Scientist: What surface of the target does this antibody Fv cover?

Colleague: It covers several strands and neighbouring loops of a thioesterase superfamily protein from Candidatus Jorgensenbacteria, a patch mixing glutamates, threonines and tyrosines. All structures and binding changes here are computational predictions, not observations.

Scientist: The target sequence is: MKVVVDGSDIDEYCHKNYKAYPRLFEPAQDAFMNERGIGFAAIEQLFGLRSPVKLMEVAYHQELREGDEVEITTEVSVGNTSITYYQAATKDGVVAAEMKLVVVLTTSEGPARIPDEIRAKLK

The starting antibody is: VH: QVQLVQSGAEVKKPGASVKVSCKASGYFFLLRQLHWVRQAPGQRLEWMGWIFPHEDVTRYSQKFQDRVTITRDTSTTTAYMELSSLRSEDTAVYYCALDRILFLEEYVAIWGQGTMVTVSS VL: DIVMTQSPDSLAVSLGERATINCKSSQSLFNSLLGKNYLAWYQQKPGQPPNLLIYWASTRASGVPDRFSGSGSGTDFTLTISSLQAEDVAVYYCHQFVNYSLTFGGGTKVEIK

The two are predicted to dock like this:
Amino acid sequence: MKVVVDGSDIDEYCHKNYKAYPRLFEPAQDAFMNERGIGFAAIEQLFGLRSPVKLMEVAYHQELREGDEVEITTEVSVGNTSITYYQAATKDGVVAAEMKLVVVLTTSEGPARIPDEIRAKLK
Amino acid sequence: QVQLVQSGAEVKKPGASVKVSCKASGYFFLLRQLHWVRQAPGQRLEWMGWIFPHEDVTRYSQKFQDRVTITRDTSTTTAYMELSSLRSEDTAVYYCALDRILFLEEYVAIWGQGTMVTVSS
Amino acid sequence: DIVMTQSPDSLAVSLGERATINCKSSQSLFNSLLGKNYLAWYQQKPGQPPNLLIYWASTRASGVPDRFSGSGSGTDFTLTISSLQAEDVAVYYCHQFVNYSLTFGGGTKVEIK
């Protein structure tokens, strides 16, 4: 998924603000899940499950500047109660940043086993 | 675990082409550059190029750019290196390699077992 | 292109003694964003692929004995084997991994004196 770095993400040193990196990756997370019919809203509406973030890790390898066009590559793994996003942001095949995001499916009683229907769509 | 398994040794005549395969497993193939490196007998390691499999983006060393083609098949997580117009000095062991952080700040360097290519008349 | 120069080309060291290998790059390998140097050291034994020893100039790879250490920054780097063992007989390579090409030093052959 192609994304262009915009000026609202640039800090006082003319570099991409480190807090903006989660926002860089988020559209690709949504696209990955929406394409499979298991977007965050669908999970809640169809299965009664919430999707809180448990863990987020970001690695910065190169500076990103306003107007940079980056490709976001997304892979997902499925645990018993969790969905983990593994993402890379690249400029011409060179990795500028990476993100791991762990999301846990929950009910009011805590973590819930991921439904087989969701597992099947993530294969 | 992470593995790179290469195709078997080959013997070629000058002017022919060779295509070496590298089957990758144990990591997210689309998320990482995969490199090709060769080593002629008694010589230093020589970088030939890399592929970023998600976009099929490649970069080649200037020395090889006119003769090397790196490709991949995402359905089999396999990369290929084709070297054309072979000459005797292309006799070498050819490696595929991951030499960067596989994900985040983990740095893992994994090399295939190597493929001996012999070019002789 | 980044040129990597190793010295010496070969080194003979008695068992249990210190071996020192130097590597110089034609331009800085320091990445200010990460605060790290894009420099790695490999060990290669005959008939085998290279094996990673050190990355980020000074971080030992998993399973590498603590007698191996890396140091340096910018353009000048050193691999040290504090007490040479028989199994350390190999060729050692430095290489840069600044994100769009890999270049290697010429190698340093380490032998038992």

Numbering is sequential along each chain. H: and L: mark the heavy and light chains, and target residues have no prefix. What happens in round one, with H:leucine 104 to arginine and L:leucine 33 to serine?

Colleague: The pair is predicted to diminish binding greatly. In the starting design, our incumbent, H:Leu104 in CDR-H3 rests against Glu57, Val58, Ala59 and Glu98, and L:Leu33 in CDR-L1 against Tyr60 and Gln62. Polar replacements may spoil that packing, but the variant has no reliable pose to check.

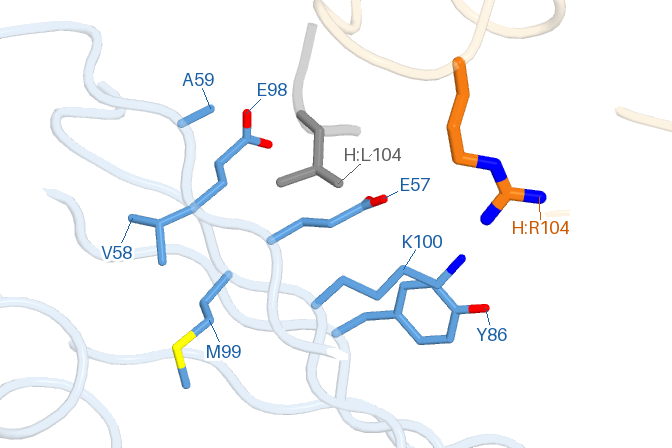
H:leucine 104 to arginine is overlaid on the earlier pose near Glu57 and Glu98, with the old side chain gray, the new orange and target residues blue. Only one of the repeated predictions is pictured each time, with dashes for its possible hydrogen bonds; a bond that most other predictions lack is treated as absent in the text.

Scientist: What about H:phenylalanine 28 to lysine with H:valine 57 to glutamine?

Colleague: The predicted effect is strongly negative. H:Phe28 in CDR-H1 lies against Glu75 and Tyr86, and H:Val57 in CDR-H2 against Gly93. New contacts are uncertain, but a positive charge near glutamate may not repay losing the ring.

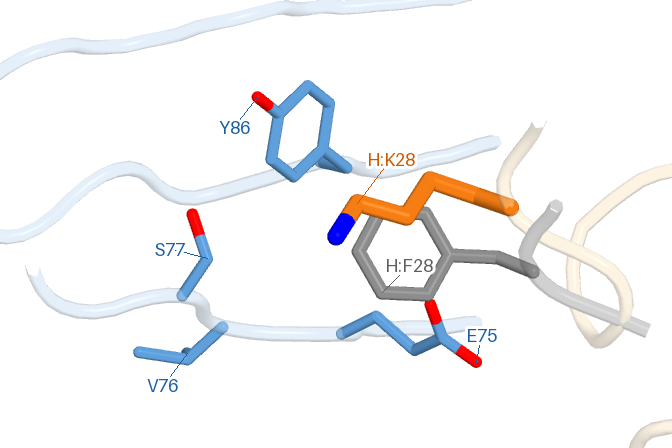
H:phenylalanine 28 to lysine appears beside Glu75 and Tyr86.

Scientist: And H:histidine 54 to tryptophan with H:leucine 104 to histidine?

Colleague: That comes out far behind in the prediction, with no dependable placement. H:His54 in CDR-H2 hydrogen-bonds to Glu71 and touches Thr73. Tryptophan may be too bulky there, while histidine may fit the leucine's site poorly.

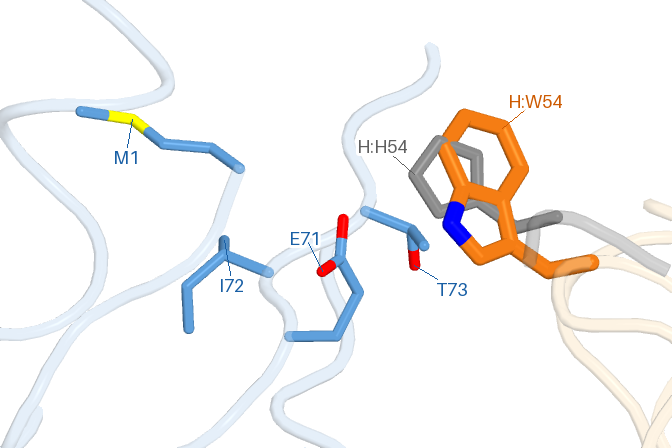
H:histidine 54 to tryptophan is shown with Glu71 and Thr73.

Scientist: How do H:phenylalanine 52 to valine and L:leucine 34 to isoleucine fare?

Colleague: They are predicted to diminish binding sharply. H:Phe52 in CDR-H2 covers Thr90 and Gly93, whereas L:Leu34 in CDR-L1 only grazes Tyr60 and His61. Valine may lack the ring's reach, though the new geometry is unresolved.

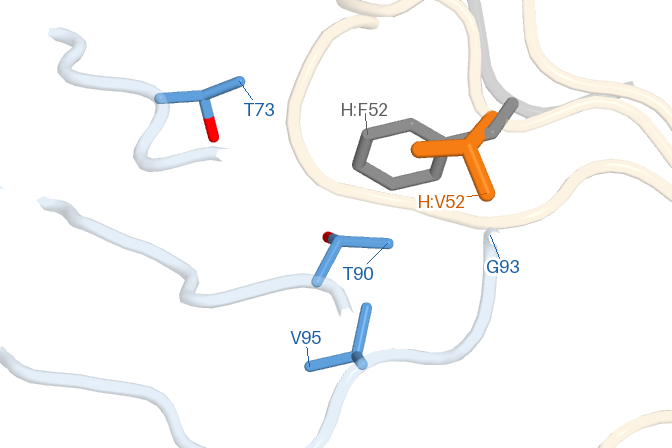
H:phenylalanine 52 to valine appears near Thr90 and Gly93.

Scientist: What if L:leucine 34 to isoleucine accompanies H:leucine 31 to glycine?

Colleague: The predicted effect is heavily negative, and no trustworthy pose emerges. H:Leu31 in CDR-H1 nestles among Thr73, Glu75, Tyr86 and Gln87. Glycine would remove that packing and loosen the loop, although the isoleucine could also contribute.

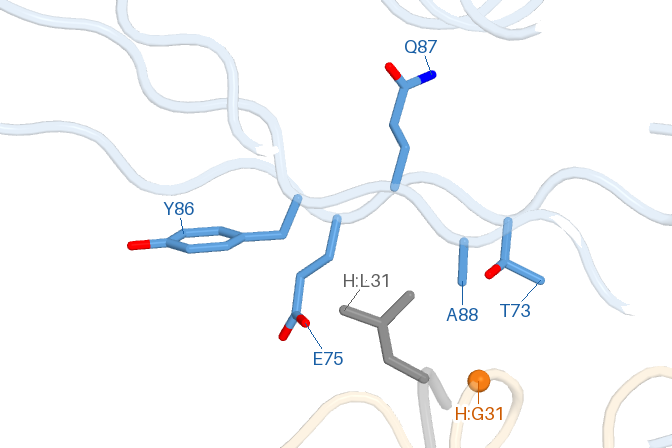
H:leucine 31 to glycine is drawn among Thr73, Glu75, Tyr86 and Gln87.

Scientist: Round six pairs H:leucine 30 to methionine with H:glutamate 55 to asparagine. What follows?

Colleague: This is predicted to boost binding, and both substitutions enter the incumbent. In CDR-H1, H:Met30 settles against Glu75, which leucine only brushes. In CDR-H2, H:Asn55 hardly meets Glu71 but removes a negative charge beside it. Better packing and less repulsion may each help, even as H:Phe52 loses contact with Gly93.

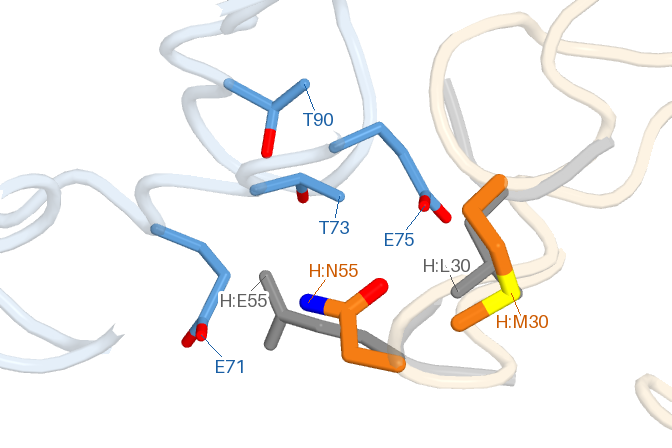
H:glutamate 55 to asparagine and H:leucine 30 to methionine appear with Glu71 and Glu75.

Scientist: What about H:phenylalanine 28 to leucine with L:serine 32 to leucine?

Colleague: It falls far behind the new incumbent in the prediction. L:Ser32 in CDR-L1 has no stable contact, so suspicion falls on losing the ring against Glu75 and Tyr86, without a reliable pose to confirm it.

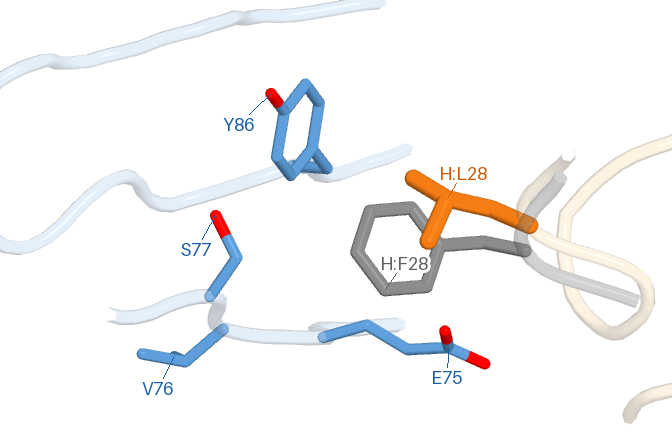
H:phenylalanine 28 to leucine is shown beside Glu75 and Tyr86.

Scientist: And H:tryptophan 50 to arginine with H:arginine 59 to phenylalanine, both in CDR-H2?

Colleague: They are predicted to diminish binding greatly. H:Trp50 leans on Gly93 and Val94, while H:Arg59 skims Asp92. The variant's placement is uncertain, but arginine probably replaces a broad aromatic face poorly.

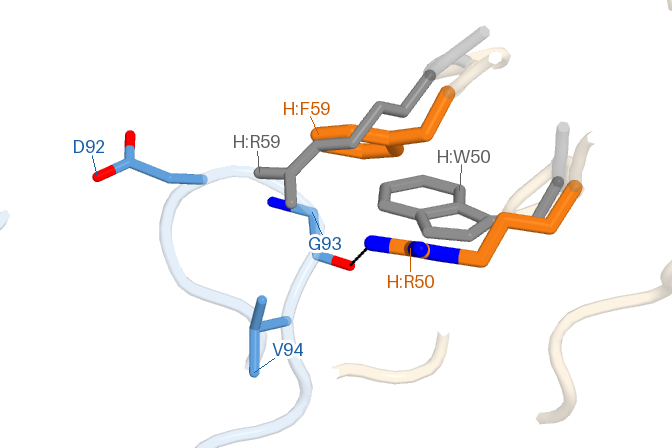
H:tryptophan 50 to arginine and H:arginine 59 to phenylalanine appear with Asp92, Gly93 and Val94.

Scientist: What comes of H:arginine 32 to leucine with H:leucine 104 to glycine?

Colleague: The predicted effect is strongly negative. In this incumbent, H:Arg32 in CDR-H1 just reaches Glu98, and H:Leu104 rests on Glu57. Losing a complementary charge or nonpolar bulk could matter, but the new contacts cannot be assigned.

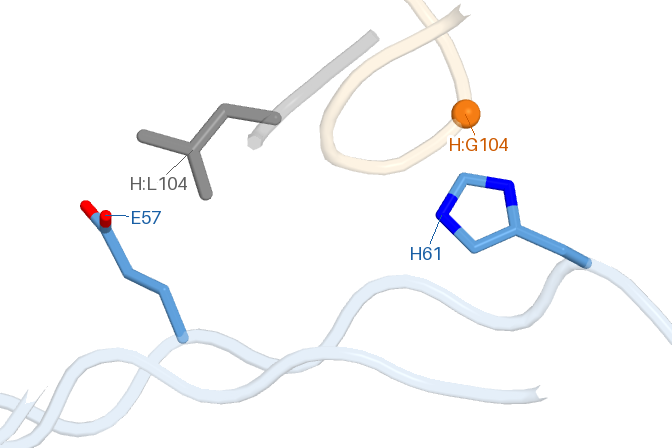
H:leucine 104 to glycine is overlaid on the earlier pose near Glu57 and His61.

Scientist: Round ten brings H:phenylalanine 28 to asparagine and L:leucine 33 to phenylalanine. How does it compare?

Colleague: It comes out far behind in the prediction, without a settled pose. Asparagine offers Glu75 and Tyr86 less surface, and phenylalanine may crowd the leucine's place against Tyr60 and Gln62.

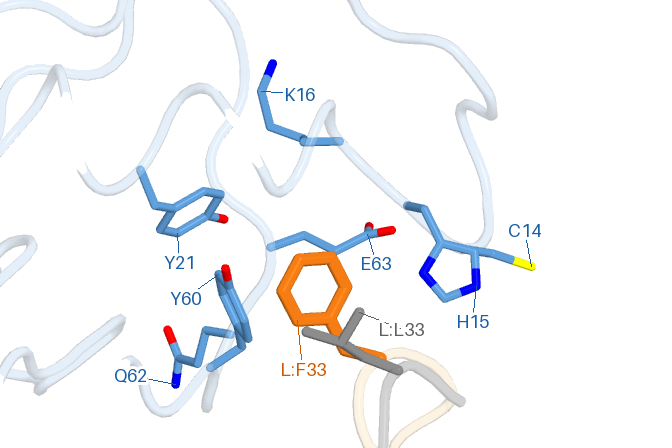
L:leucine 33 to phenylalanine is overlaid on the earlier pose near Tyr60 and Gln62.

Scientist: And H:arginine 59 to asparagine with H:leucine 102 to tyrosine?

Colleague: The predicted effect is roughly neutral, so the incumbent stays. H:Asn59 gives up a faint contact with Asp92. In CDR-H3, H:Tyr102 grazes Glu98, as leucine does, and also Tyr86. Such marginal contacts apparently matter little.

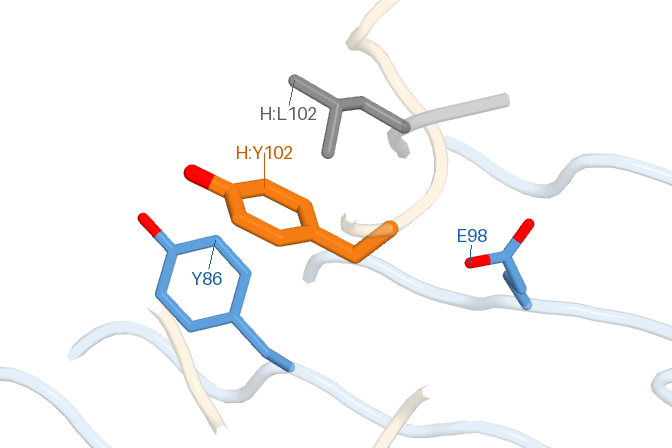
H:leucine 102 to tyrosine appears near Tyr86 and Glu98, with the old binder overlaid on the new pose.

Scientist: What about H:leucine 31 to tryptophan with H:histidine 54 to leucine?

Colleague: They are predicted to diminish binding severely. Tryptophan may overfill the space between Thr73 and Tyr86, and leucine cannot reproduce histidine's hydrogen bond to Glu71. No dependable structure distinguishes these explanations.

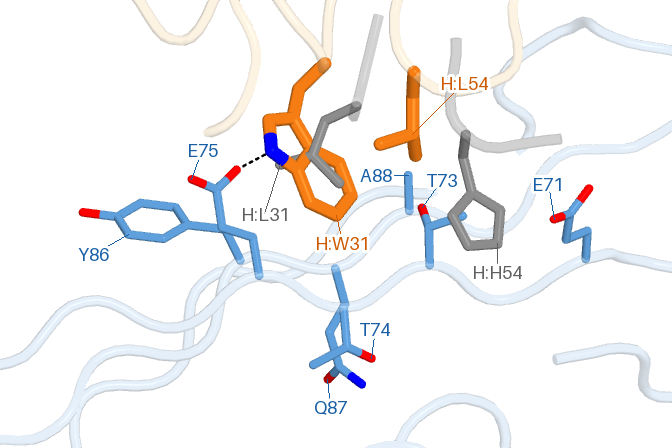
H:leucine 31 to tryptophan and H:histidine 54 to leucine are drawn with Glu71, Thr73 and Tyr86.

Scientist: How do H:phenylalanine 52 to tyrosine and H:valine 108 to threonine fare?

Colleague: They come out ahead in the prediction, and both are kept. H:Tyr52 retains the ring against Thr90, regains Gly93 and adds a hydrogen bond to Thr73, although H:Arg100 loses a salt bridge to Glu98. Neither residue at H:108 in CDR-H3 steadily touches the target, so tyrosine's hydroxyl is a plausible explanation, though not an isolated one.

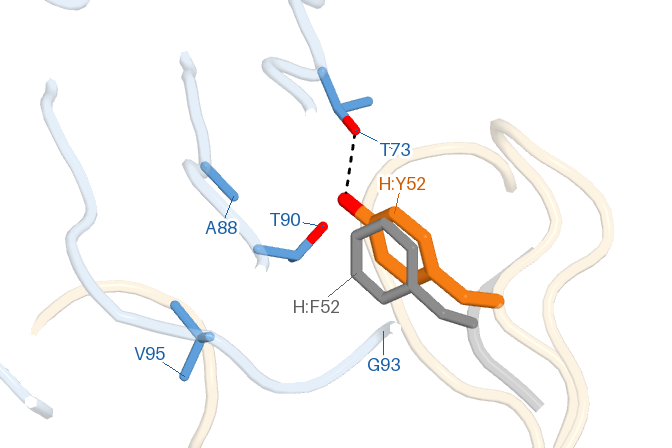
H:phenylalanine 52 to tyrosine appears with Thr73, Thr90 and Gly93.

Scientist: And H:phenylalanine 28 to valine with H:phenylalanine 103 to threonine?

Colleague: The predicted effect is strongly negative. H:Phe103 in CDR-H3 lies across Tyr86, Glu98, Met99 and Lys100, with a backbone hydrogen bond to Glu98. The variant cannot be placed reliably, but shrinking both rings that meet Tyr86 probably costs considerable packing.

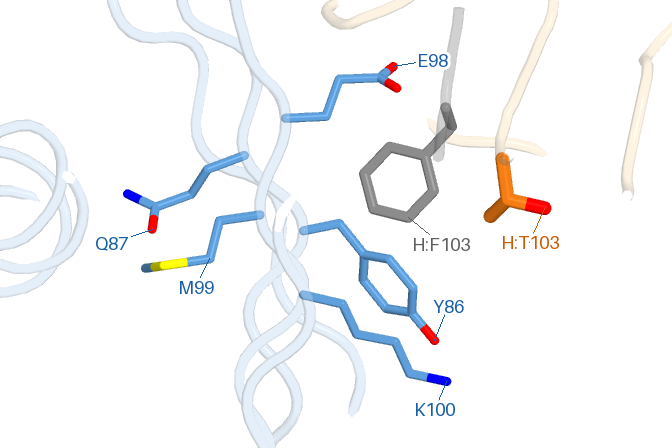
H:phenylalanine 103 to threonine is overlaid on the earlier pose near Tyr86, Glu98 and Met99.

Scientist: What happens with H:phenylalanine 28 to histidine and H:leucine 104 to isoleucine?

Colleague: That lands far behind in the prediction. H:His28 still meets Glu75 and Tyr86, but H:Ile104 loses the leucine's hold on Glu57, Val58, Ala59, Glu98 and Lys100. H:Asn55 also loses the packing it has on Glu71 in this incumbent. Branching nearer the backbone may suit H:104 poorly, although histidine could share the blame.

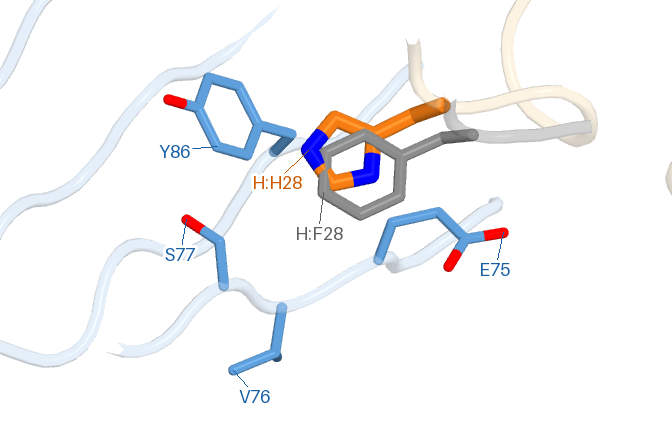
H:phenylalanine 28 to histidine is drawn beside Glu75 and Tyr86.

Scientist: What about H:phenylalanine 28 to leucine with L:leucine 33 to glutamate?

Colleague: They are predicted to diminish binding greatly. H:Leu28 keeps Tyr86 but loses Glu75, and H:Asn55 again slips from Glu71. L:Glu33 trades packing against Gln62 and Glu63 for a glancing contact with Tyr60, perhaps because Glu63 repels it.

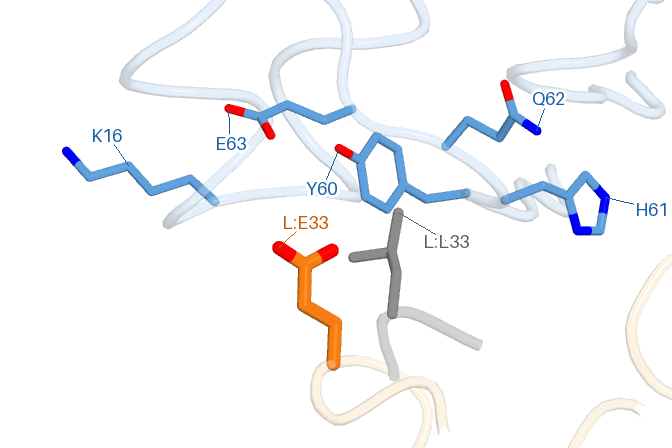
L:leucine 33 to glutamate appears with Tyr60, Gln62 and Glu63.

Scientist: And H:methionine 30 to asparagine with L:tyrosine 100 to asparagine?

Colleague: The predicted effect is positive, and both join the incumbent. H:Asn30 replaces packing against Glu75 with a hydrogen bond, a natural pairing of amide and carboxylate. In CDR-L3, L:Asn100 only brushes Val94, where tyrosine rests against it. The new bond may outweigh that loss, but the two effects are not separated.

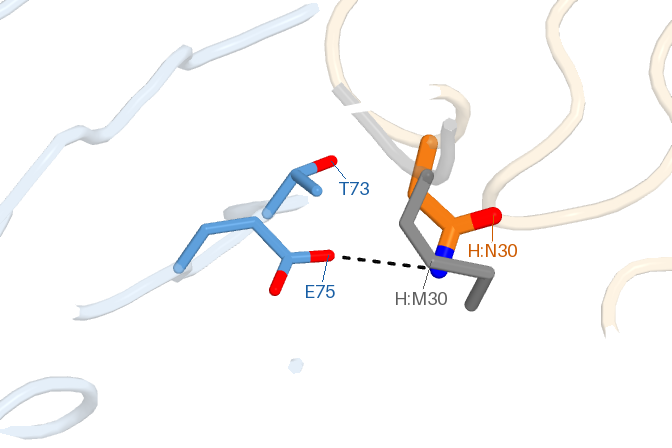
H:methionine 30 to asparagine is shown with Thr73 and Glu75.

Scientist: Which design is best overall?

Colleague: This incumbent, which comes out far ahead of the start in the prediction and has a confidently modelled interface. It carries H:Asn30, H:Tyr52, H:Asn55, H:Thr108 and L:Asn100.

Its sequence is: VH: QVQLVQSGAEVKKPGASVKVSCKASGYFFNLRQLHWVRQAPGQRLEWMGWIYPHNDVTRYSQKFQDRVTITRDTSTTTAYMELSSLRSEDTAVYYCALDRILFLEEYTAIWGQGTMVTVSS VL: DIVMTQSPDSLAVSLGERATINCKSSQSLFNSLLGKNYLAWYQQKPGQPPNLLIYWASTRASGVPDRFSGSGSGTDFTLTISSLQAEDVAVYYCHQFVNNSLTFGGGTKVEIK

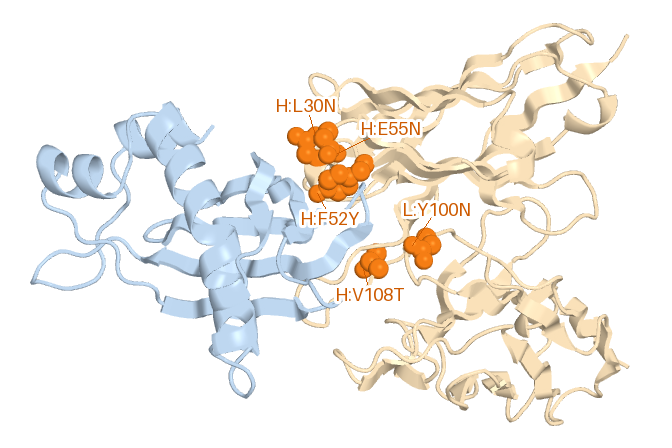
The final complex shows the target in pale blue and the binder in pale orange, with side chains that differ from the start as orange spheres.

Scientist: So what does this target want from a binder?

Colleague: The predictions favor well-fitted nonpolar packing: aromatic H:Phe28 and H:Phe103 around Tyr86, H:Trp50 over Gly93, and leucines at H:31, H:104 and L:33. Around that, they favor hydrogen-bonding side chains, with H:Asn30 facing Glu75, H:Tyr52 facing Thr73 and H:His54 facing Glu71, plus a neutral residue at H:55.

Because the substitutions come in pairs, each preference is an inference. Still, the predictions argue against putting acidic side chains beside the target's glutamates, and against shrinking, enlarging or reshaping the main packing residues. Even on this acidic surface, they give no support to trading those residues for positive charges.